# Fitting a minibinder to an Archaeoglobaceae nucleotidyl transferase

A tyrosine on a loop is the landmark of this site, which also takes in acidic side chains, short strands and hydrophobic stretches of helix. The target is a polymerase nucleotidyl transferase domain-containing protein from Archaeoglobaceae, and the binder is a helical protein of 94 residues.

Target sequence, possibly a single domain: MRVEAERVVEELSRKLKEEFESRIDLVILFGSYARDEMNEESDMDVLVVGDVTLSEVIDVTYPLSLKYGIYISPIVMSREHFEMLRAEETGFIKNVLSEGVTVYARV

Starting binder: SEEKIDRLIDELEELLREAGVKDEEKIERILRAARRQLEDIFENVDDVDLEEIVRDAMRSLAKRGLEDDATDAKYFARVIYRQAQFYKEMKEAQ

In silico complex, binder last:
Amino acid sequence: MRVEAERVVEELSRKLKEEFESRIDLVILFGSYARDEMNEESDMDVLVVGDVTLSEVIDVTYPLSLKYGIYISPIVMSREHFEMLRAEETGFIKNVLSEGVTVYARV
Amino acid sequence: SEEKIDRLIDELEELLREAGVKDEEKIERILRAARRQLEDIFENVDDVDLEEIVRDAMRSLAKRGLEDDATDAKYFARVIYRQAQFYKEMKEAQ
């Protein structure tokens, strides 16, 4: 269970980087994974910030969800929207930034 | 809102047939499940950008073929619902 989740995280991070390279600025895992509370019914929540669409990210996350039997739930937004929400200190983004595990950040 | 959902369901049907799905009963089940979720999504948020995101996700769903149409529809619905929650939060911050 824990080992399987770590394998999913490693492969997800690698595939997002390979597929999109510099188009992705930030990838953060949040929710039950970040709180170390995952069980077999938990989603793996992931925030993807970059110049990518939800459809493009789903092309990566859906096959991984099938392969590992872990439901990967992406939220996708542009850098501009991310910075706006961050500046407004919205509840969602504030929680993600405080609890999340960053798995990829472009400098 | 109801006209938008009807349009999206028609597009999904066409996409499924173009992707090679031939089982009419399977197509009907997918369309029914999708409609239920779209109704929930668009009752709370009515945004042209959200419609385009849903359309893009439908293309991805149709392309993958469907081993288990209930599982695929559930994944589609959860992803889209999460994105709708994000749009709602963004609008309330303004």
């Amino acid at each position: 269970m824990r080992v399987e989740a770590e394998r999913v995280v490693e492969e997800l991070s690698r595939k997002l980087k390979e597929e999109f390279e510099s188009r992705i600025d930030l990838v953060i895992l949040f929710g039950s994974y970040a709180r170390d509370e995952m069980n077999e019914e938990s989603d793996m929540d992931v925030l993807v910030v970059g110049d990518v669409t939800l459809s493009e990210v789903i092309d990566v996350t859906y096959p991984l969800s099938l392969k590992y039997g872990i439901y990967i739930s992406p939220i996708v937004m542009s850098r501009e929207h991310f910075e706006m929400l961050r500046a407004e200190e919205t509840g969602f983004i504030k929680n993600v930034l405080s609890e999340g595990v960053t798995v990829y950040a472009r400098v | 809102s109801e006209e938008k959902i009807d349009r999206l369901i028609d597009e999904l049907e066409e996409l499924l047939r173009e992707a090679g799905v031939k089982d009419e009963e399977k197509i009907e089940r997918i369309l029914r499940a999708a409609r239920r979720q779209l109704e929930d999504i668009f009752e709370n948020v009515d945004d042209v950008d959200l419609e385009e995101i849903v359309r893009d996700a439908m293309r991805s769903l149709a392309k993958r073929g469907l081993e288990d149409d209930a599982t695929d529809a559930k994944y589609f619905a959860r992803v889209i619902y999460r994105q709708a929650q994000f749009y709602k939060e963004m609008k309330e911050a303004q």

Every structure and effect described here comes from computational prediction, not measurement. Mutations are always in the binder, and each mutant is compared with the working design, meaning the best one so far.

## 1. Positions 86 and 94

With phenylalanine 86 to isoleucine in helix 4 and glutamine 94 to leucine at the tail, the binder is expected to bind about as tightly. Neither version can be placed reliably on the target, so there are no contacts to compare. The starting sequence remains the working design.

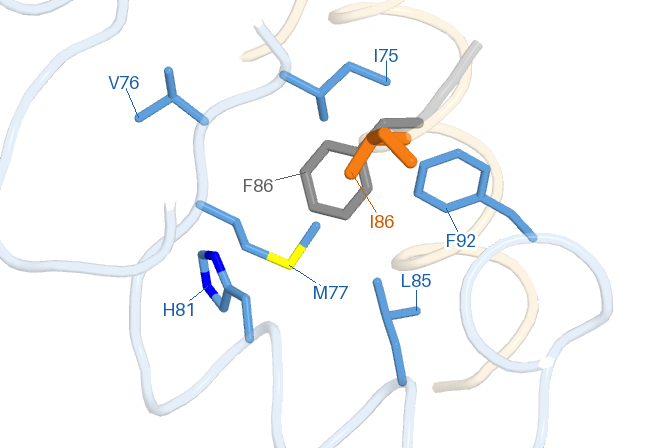
Phenylalanine 86 to isoleucine, with the old side chain gray, the new one orange, and target residues including Ile75, Met77 and Phe92 blue. These views use one predicted model apiece and draw its polar contacts as dashes; some don't hold up in repeat predictions, and the text doesn't count them.

## 2. Positions 82 and 90

For the mutant with arginine 82 to lysine and methionine 90 to isoleucine, predicted affinity improves. Helix 4, which carries both, now docks in a defined way. Lys82 forms salt bridges with the target's Asp43 and Asp45 and lies against its Ser73 and Ile75, while Ile90 nestles against target His81, Met84 and Leu85.

An amine suits the acidic patch and a branched hydrocarbon suits the greasy one, but neither mutation can be credited alone. Both are carried forward.

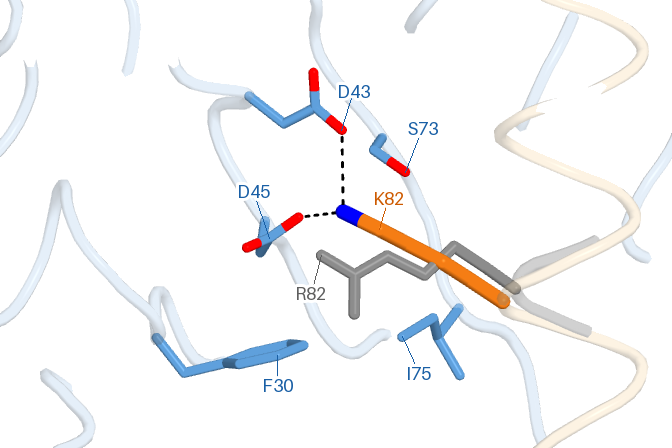
Arginine 82 to lysine, with target Asp43, Asp45, Ser73 and Ile75.

## 3. Positions 75, 82 and 93

Here the mutations are tyrosine 75 to phenylalanine, lysine 82 to arginine and alanine 93 to glycine: modelled binding worsens, and the docking becomes uncertain. In the working design, Tyr75 on helix 4 hydrogen bonds to target Thr61 and the Ile72 backbone, and rests against target Tyr62 and Tyr71. Ala93 touches target Glu88.

The missing hydroxyl, the return to arginine or glycine's poor helix propensity could each be responsible. None is kept.

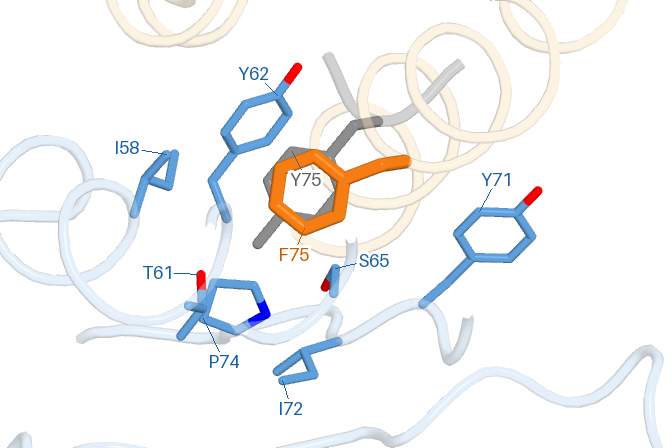
Tyrosine 75 to phenylalanine, with target Thr61, Tyr62, Tyr71 and Ile72.

## 4. Positions 67 and 75

With glutamate 67 to arginine and tyrosine 75 to arginine, binding is expected to stay about the same. Loop position 67 has no lasting contact either way. Arg75 still leans on target Tyr71 and gains a salt bridge to target Asp43, which may offset the tyrosine's lost hydrogen bonds. Nearby contacts rearrange too, with binder Asp72 losing its hydrogen bond to target Tyr62. The working design is unchanged.

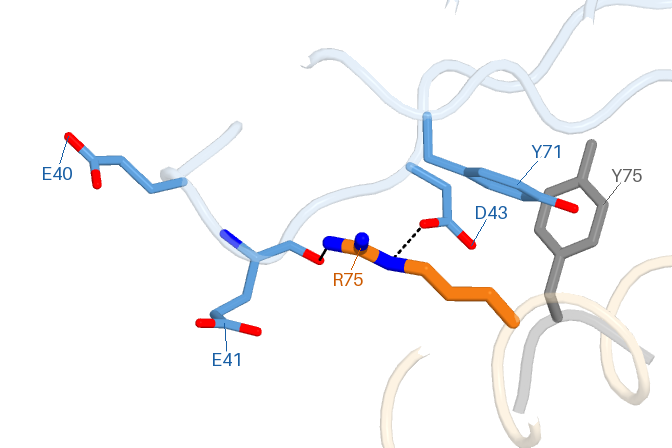
Tyrosine 75 to arginine near target Asp43 and Tyr71, with the old binder laid onto the new pose.

## 5. Positions 75 and 90

For tyrosine 75 to tryptophan plus isoleucine 90 to tyrosine, computed affinity holds roughly steady. Trp75 loses the bond to target Thr61 but preserves the aromatic packing and the bond to the target's Ile72 backbone, suggesting that another large ring with a donor can serve. Tyr90 reaches target His81 and Met84 but not Leu85. Neither mutation is adopted.

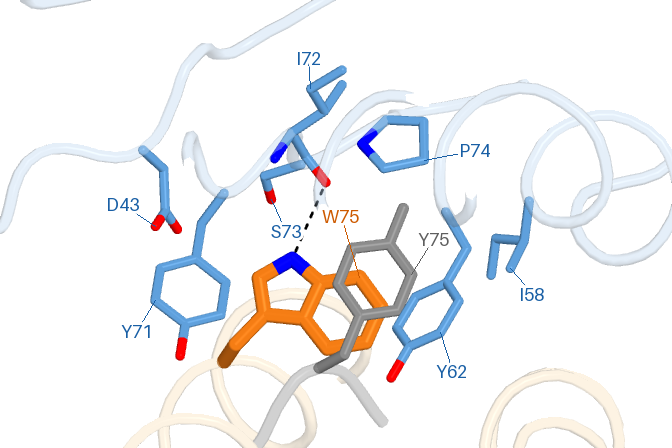
Tyrosine 75 to tryptophan, with target Tyr62, Tyr71 and Ile72.

## 6. Position 57

This time the change is alanine 57 to tyrosine: predicted binding worsens. Ala57, in helix 3, makes no consistent target contact, and the mutant has no reliable placement, so contacts do not explain the loss. Crowding by the larger ring is one possibility. Alanine stays.

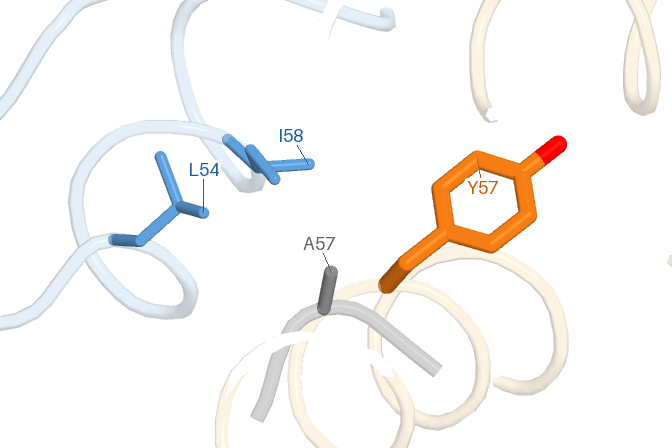
Alanine 57 to tyrosine, with target Leu54 and Ile58.

## 7. Positions 56 and 76

With aspartate 56 to phenylalanine and phenylalanine 76 to leucine, the binder is expected to bind far less tightly. Asp56, in helix 3, hydrogen bonds to the backbone of target Leu54 and Ser55, which a phenyl ring cannot do. Phe76 has no persistent target contact at this stage but might support the binder's fold. The docking is lost, and both mutations are dropped.

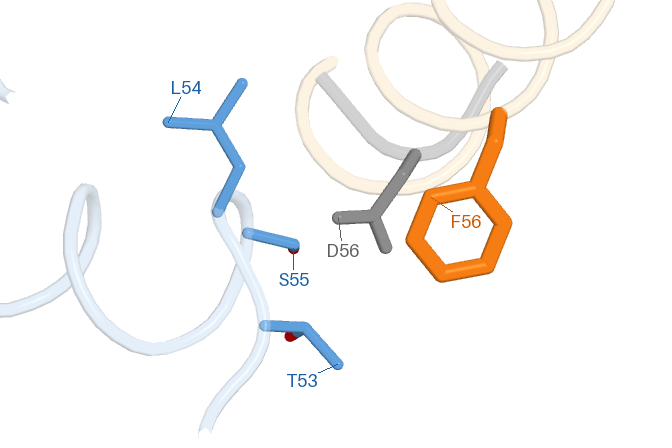
Aspartate 56 to phenylalanine, with target Thr53, Leu54 and Ser55.

## 8. Positions 64 and 78

For arginine 64 to valine with arginine 78 to tryptophan, predicted affinity declines steeply. Arg64, in helix 3, bonds to the target's Asp59 backbone and lies over its Tyr62 and Pro63. Arg78, in helix 4, pairs with target Asp43 and touches target Tyr71. Valine gives up reach and tryptophan cannot form that salt bridge, so either could explain why no clear complex emerges. Both arginines stay.

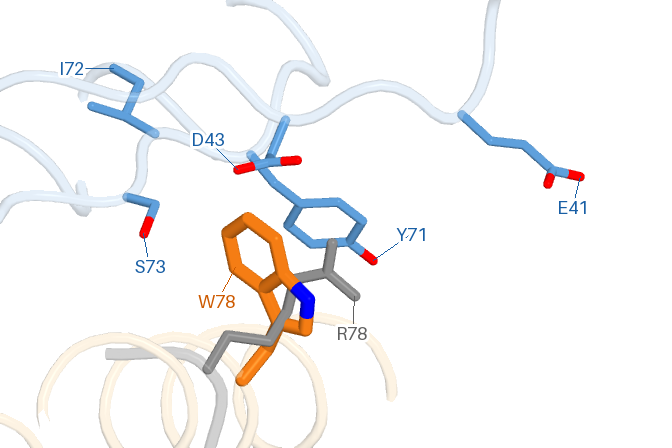
Arginine 78 to tryptophan, with target Glu41, Asp43 and Tyr71.

## 9. Position 75

Now take tyrosine 75 to leucine alone: modelled binding is far worse, with no dependable docking. Leucine's side chain is shorter and cannot hydrogen bond to target Thr61 or Ile72. Since arginine and tryptophan are tolerated in their mutants, the position seems to need a long, flat-ended side chain with a hydrogen bond donor. Tyr75 is retained.

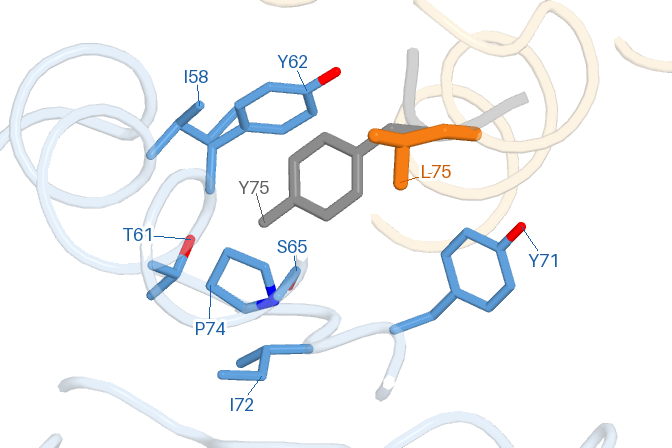
Tyrosine 75 to leucine, with target Thr61, Tyr62, Tyr71 and Ile72.

## 10. Position 78

With arginine 78 to leucine, much weaker binding is expected. Leucine cannot replace the salt bridge to target Asp43, and the binder no longer settles into place. This single mutation shows that Arg78 matters in the model, probably for its charge and reach, and it stays.

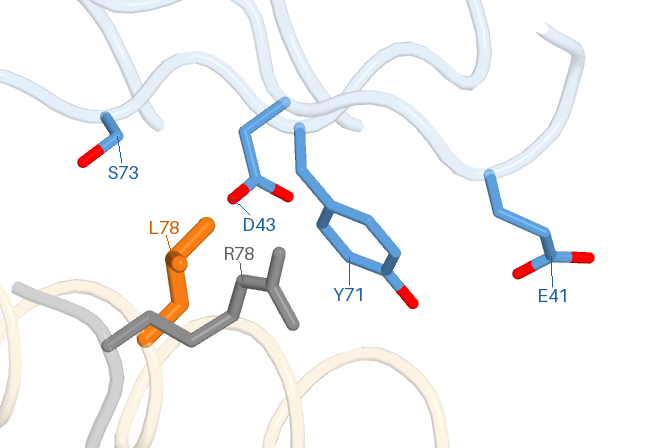
Arginine 78 to leucine, with target Asp43 and Tyr71.

## 11. Positions 78, 83 and 86

For arginine 78 to lysine, glutamine 83 to isoleucine and phenylalanine 86 to tyrosine together, computed affinity falls sharply. Gln83 touches target Leu54 and Val76 and hydrogen bonds to the latter's backbone, while Phe86 sits against target Ile75, Met77 and Phe92.

Isoleucine removes an amide, tyrosine brings a hydroxyl to a nonpolar patch, and lysine shortens the reach toward target Asp43. The placement turns uncertain, the causes cannot be separated, and all are discarded.

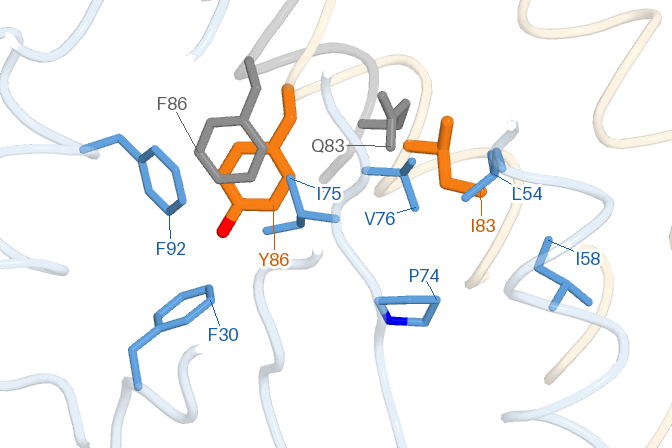
Phenylalanine 86 to tyrosine and glutamine 83 to isoleucine, laid onto the earlier pose near target Leu54, Ile75, Val76 and Phe92.

## 12. Position 89

Here the mutation is glutamate 89 to arginine: predicted binding worsens. Glu89, late in helix 4, hydrogen bonds to target Thr90 and rests on target Phe92. A longer side chain of opposite charge presumably fits poorly there, though the mutant gives no trustworthy complex to inspect. Glutamate is kept.

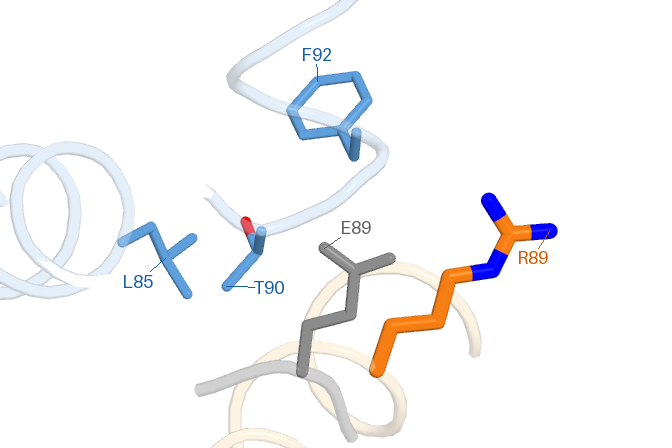
Glutamate 89 to arginine, laid onto the earlier pose near target Leu85, Thr90 and Phe92.

## 13. Positions 75 and 90

With tyrosine 75 to aspartate and isoleucine 90 to glutamate, the binder is expected to hold on far more weakly. Aspartate lacks the ring that meets target Tyr62 and Tyr71, and glutamate would put a charge against target Met84 and Leu85. Either could account for the loss of a defined complex, and neither is kept.

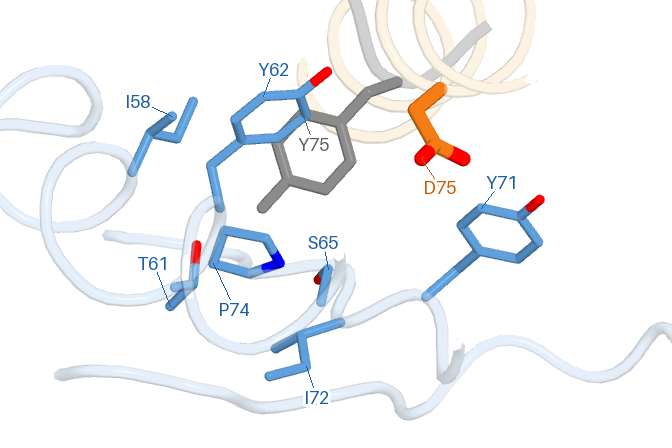
Tyrosine 75 to aspartate, with target Thr61, Tyr62 and Tyr71.

## 14. Positions 56 and 89

For aspartate 56 to tyrosine with glutamate 89 to arginine, predicted affinity drops greatly and the docking is unresolved. The loss exceeds that from Arg89 alone, suggesting that Tyr56 adds its own cost, perhaps by giving up aspartate's bonds to the backbone of target Leu54 and Ser55. The working design stands.

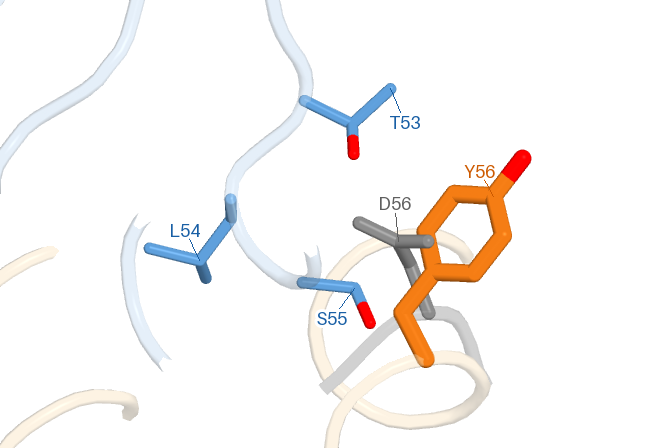
Aspartate 56 to tyrosine, with target Thr53, Leu54 and Ser55.

## 15. Position 64

Now take arginine 64 to phenylalanine: modelled binding improves. Phe64 gives up the backbone hydrogen bond to target Asp59 but packs against that residue and target Tyr62 and Pro63. Aromatic rings sit well on tyrosine and proline, which plausibly outweighs the lost bond.

Elsewhere, binder Asp72 and Lys82 gain hydrogen bonds to target Tyr71 and Ser73 respectively, while binder Tyr75 loses its bond to target Thr61. Phe64 joins the working design.

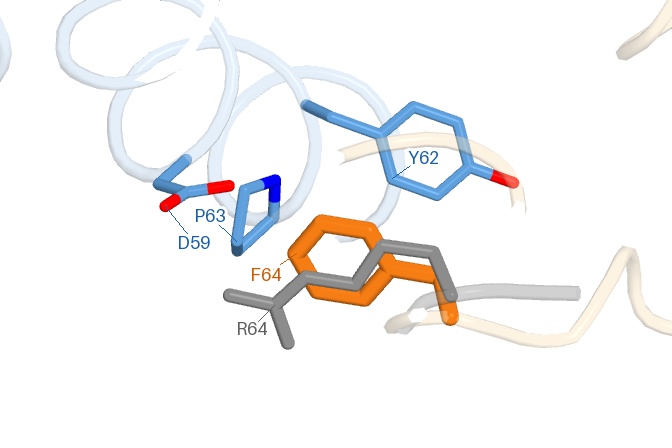
Arginine 64 to phenylalanine, with target Asp59, Tyr62 and Pro63.

## 16. Positions 43, 71 and 86

With glutamate 43 to alanine, threonine 71 to arginine and phenylalanine 86 to alanine, the binder is expected to bind far more tightly. Binder position 43, in helix 2, has no stable target contact before or after. Binder Arg71 lies against target Tyr71, as the threonine does. Ala86 only grazes target Ile75, Met77 and Phe92, whereas Phe86 packs against target Ile75, Met77 and Leu85.

Binder Val79 newly meets target Ile58, so losing the ring may let helix 4 settle differently. Still, the contacts do not really explain so large a gain, and no mutation is isolated. All three are carried forward.

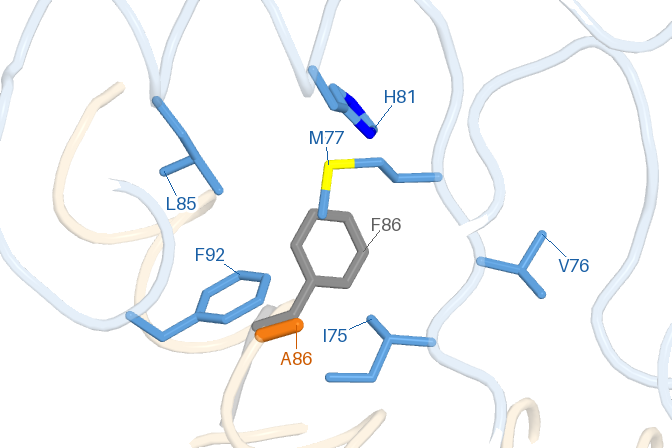
Phenylalanine 86 to alanine, with target Ile75, Met77, Leu85 and Phe92.

## 17. Position 83

For the glutamine 83 to leucine mutant, computed affinity declines severely and no firm placement remains. Leucine might seem a natural partner for target Leu54 and Val76, but it cannot make glutamine's hydrogen bond to the Val76 backbone. That bond is probably important, consistent with the isoleucine in mutant 11. Gln83 stays.

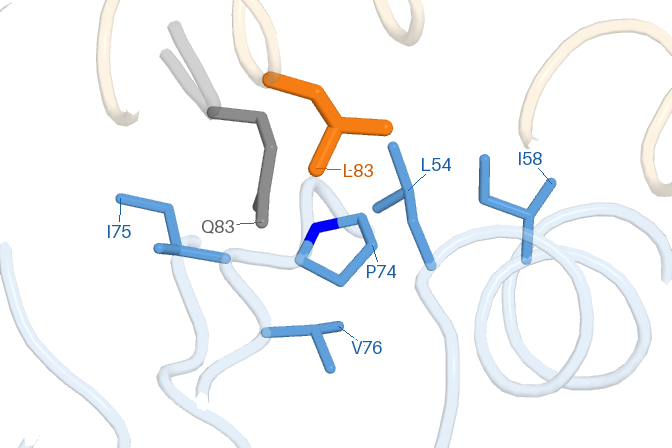
Glutamine 83 to leucine, laid onto the earlier pose near target Leu54 and Val76.

## 18. Positions 37 and 56

Here the mutations are glutamine 37 to glutamate and aspartate 56 to glutamate: predicted binding improves. Position 37, in helix 2, makes no regular target contact in either form. Both acids at 56 touch target Leu54 and Ser55, but Asp56 by now bonds to Ser55 through its own backbone, whereas Glu56 bonds to the backbone of Ser55. The extra length may position the carboxylate better, though Glu37 could also contribute. Both are kept.

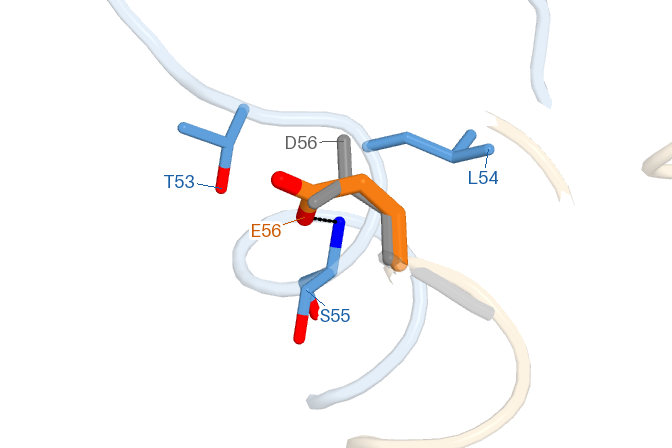
Aspartate 56 to glutamate, with target Thr53, Leu54 and Ser55.

## What this target wants

Mutant 18 is the best design overall and is predicted to bind far better than the start. It carries Glu37, Ala43, Glu56, Phe64, Arg71, Lys82, Ala86 and Ile90.

Final binder: SEEKIDRLIDELEELLREAGVKDEEKIERILRAARRELEDIFANVDDVDLEEIVREAMRSLAKFGLEDDARDAKYFARVIYKQAQAYKEIKEAQ

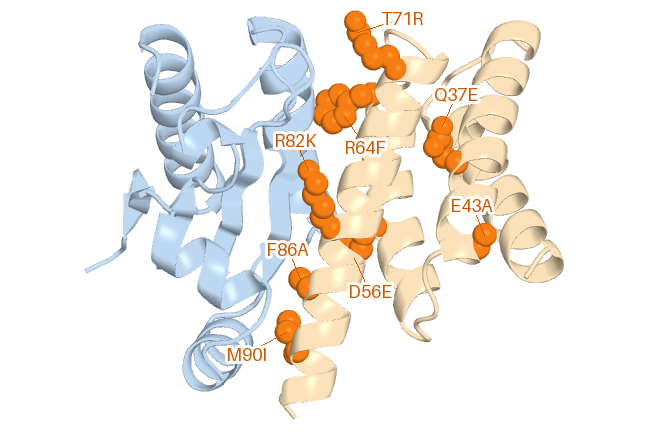
The final complex, with the target pale blue, the binder pale orange, and side chains that differ from the start as orange spheres.

The predictions favor an interface carried by helix 4 with support from helix 3. On helix 4, they favor Arg78 and Lys82 facing the target's Asp43 and Asp45 patch, and glutamine at 83 for the backbone of target Val76. Position 75 suits a large, flat hydrogen bond donor beside target Tyr71, and position 90 a hydrophobic side chain near target His81 and Leu85. Alanine is enough at 86, at least alongside its companion mutations. On helix 3, they favor an aromatic ring at 64 over target Tyr62 and Pro63, and a carboxylate at 56 beside target Ser55.

They argue against leucine at 75, 78 or 83, tyrosine at 57 and arginine at 89. Aromatic rings at 56 and acids at 75 or 90 also look unfavorable, though that evidence comes only from combined mutations.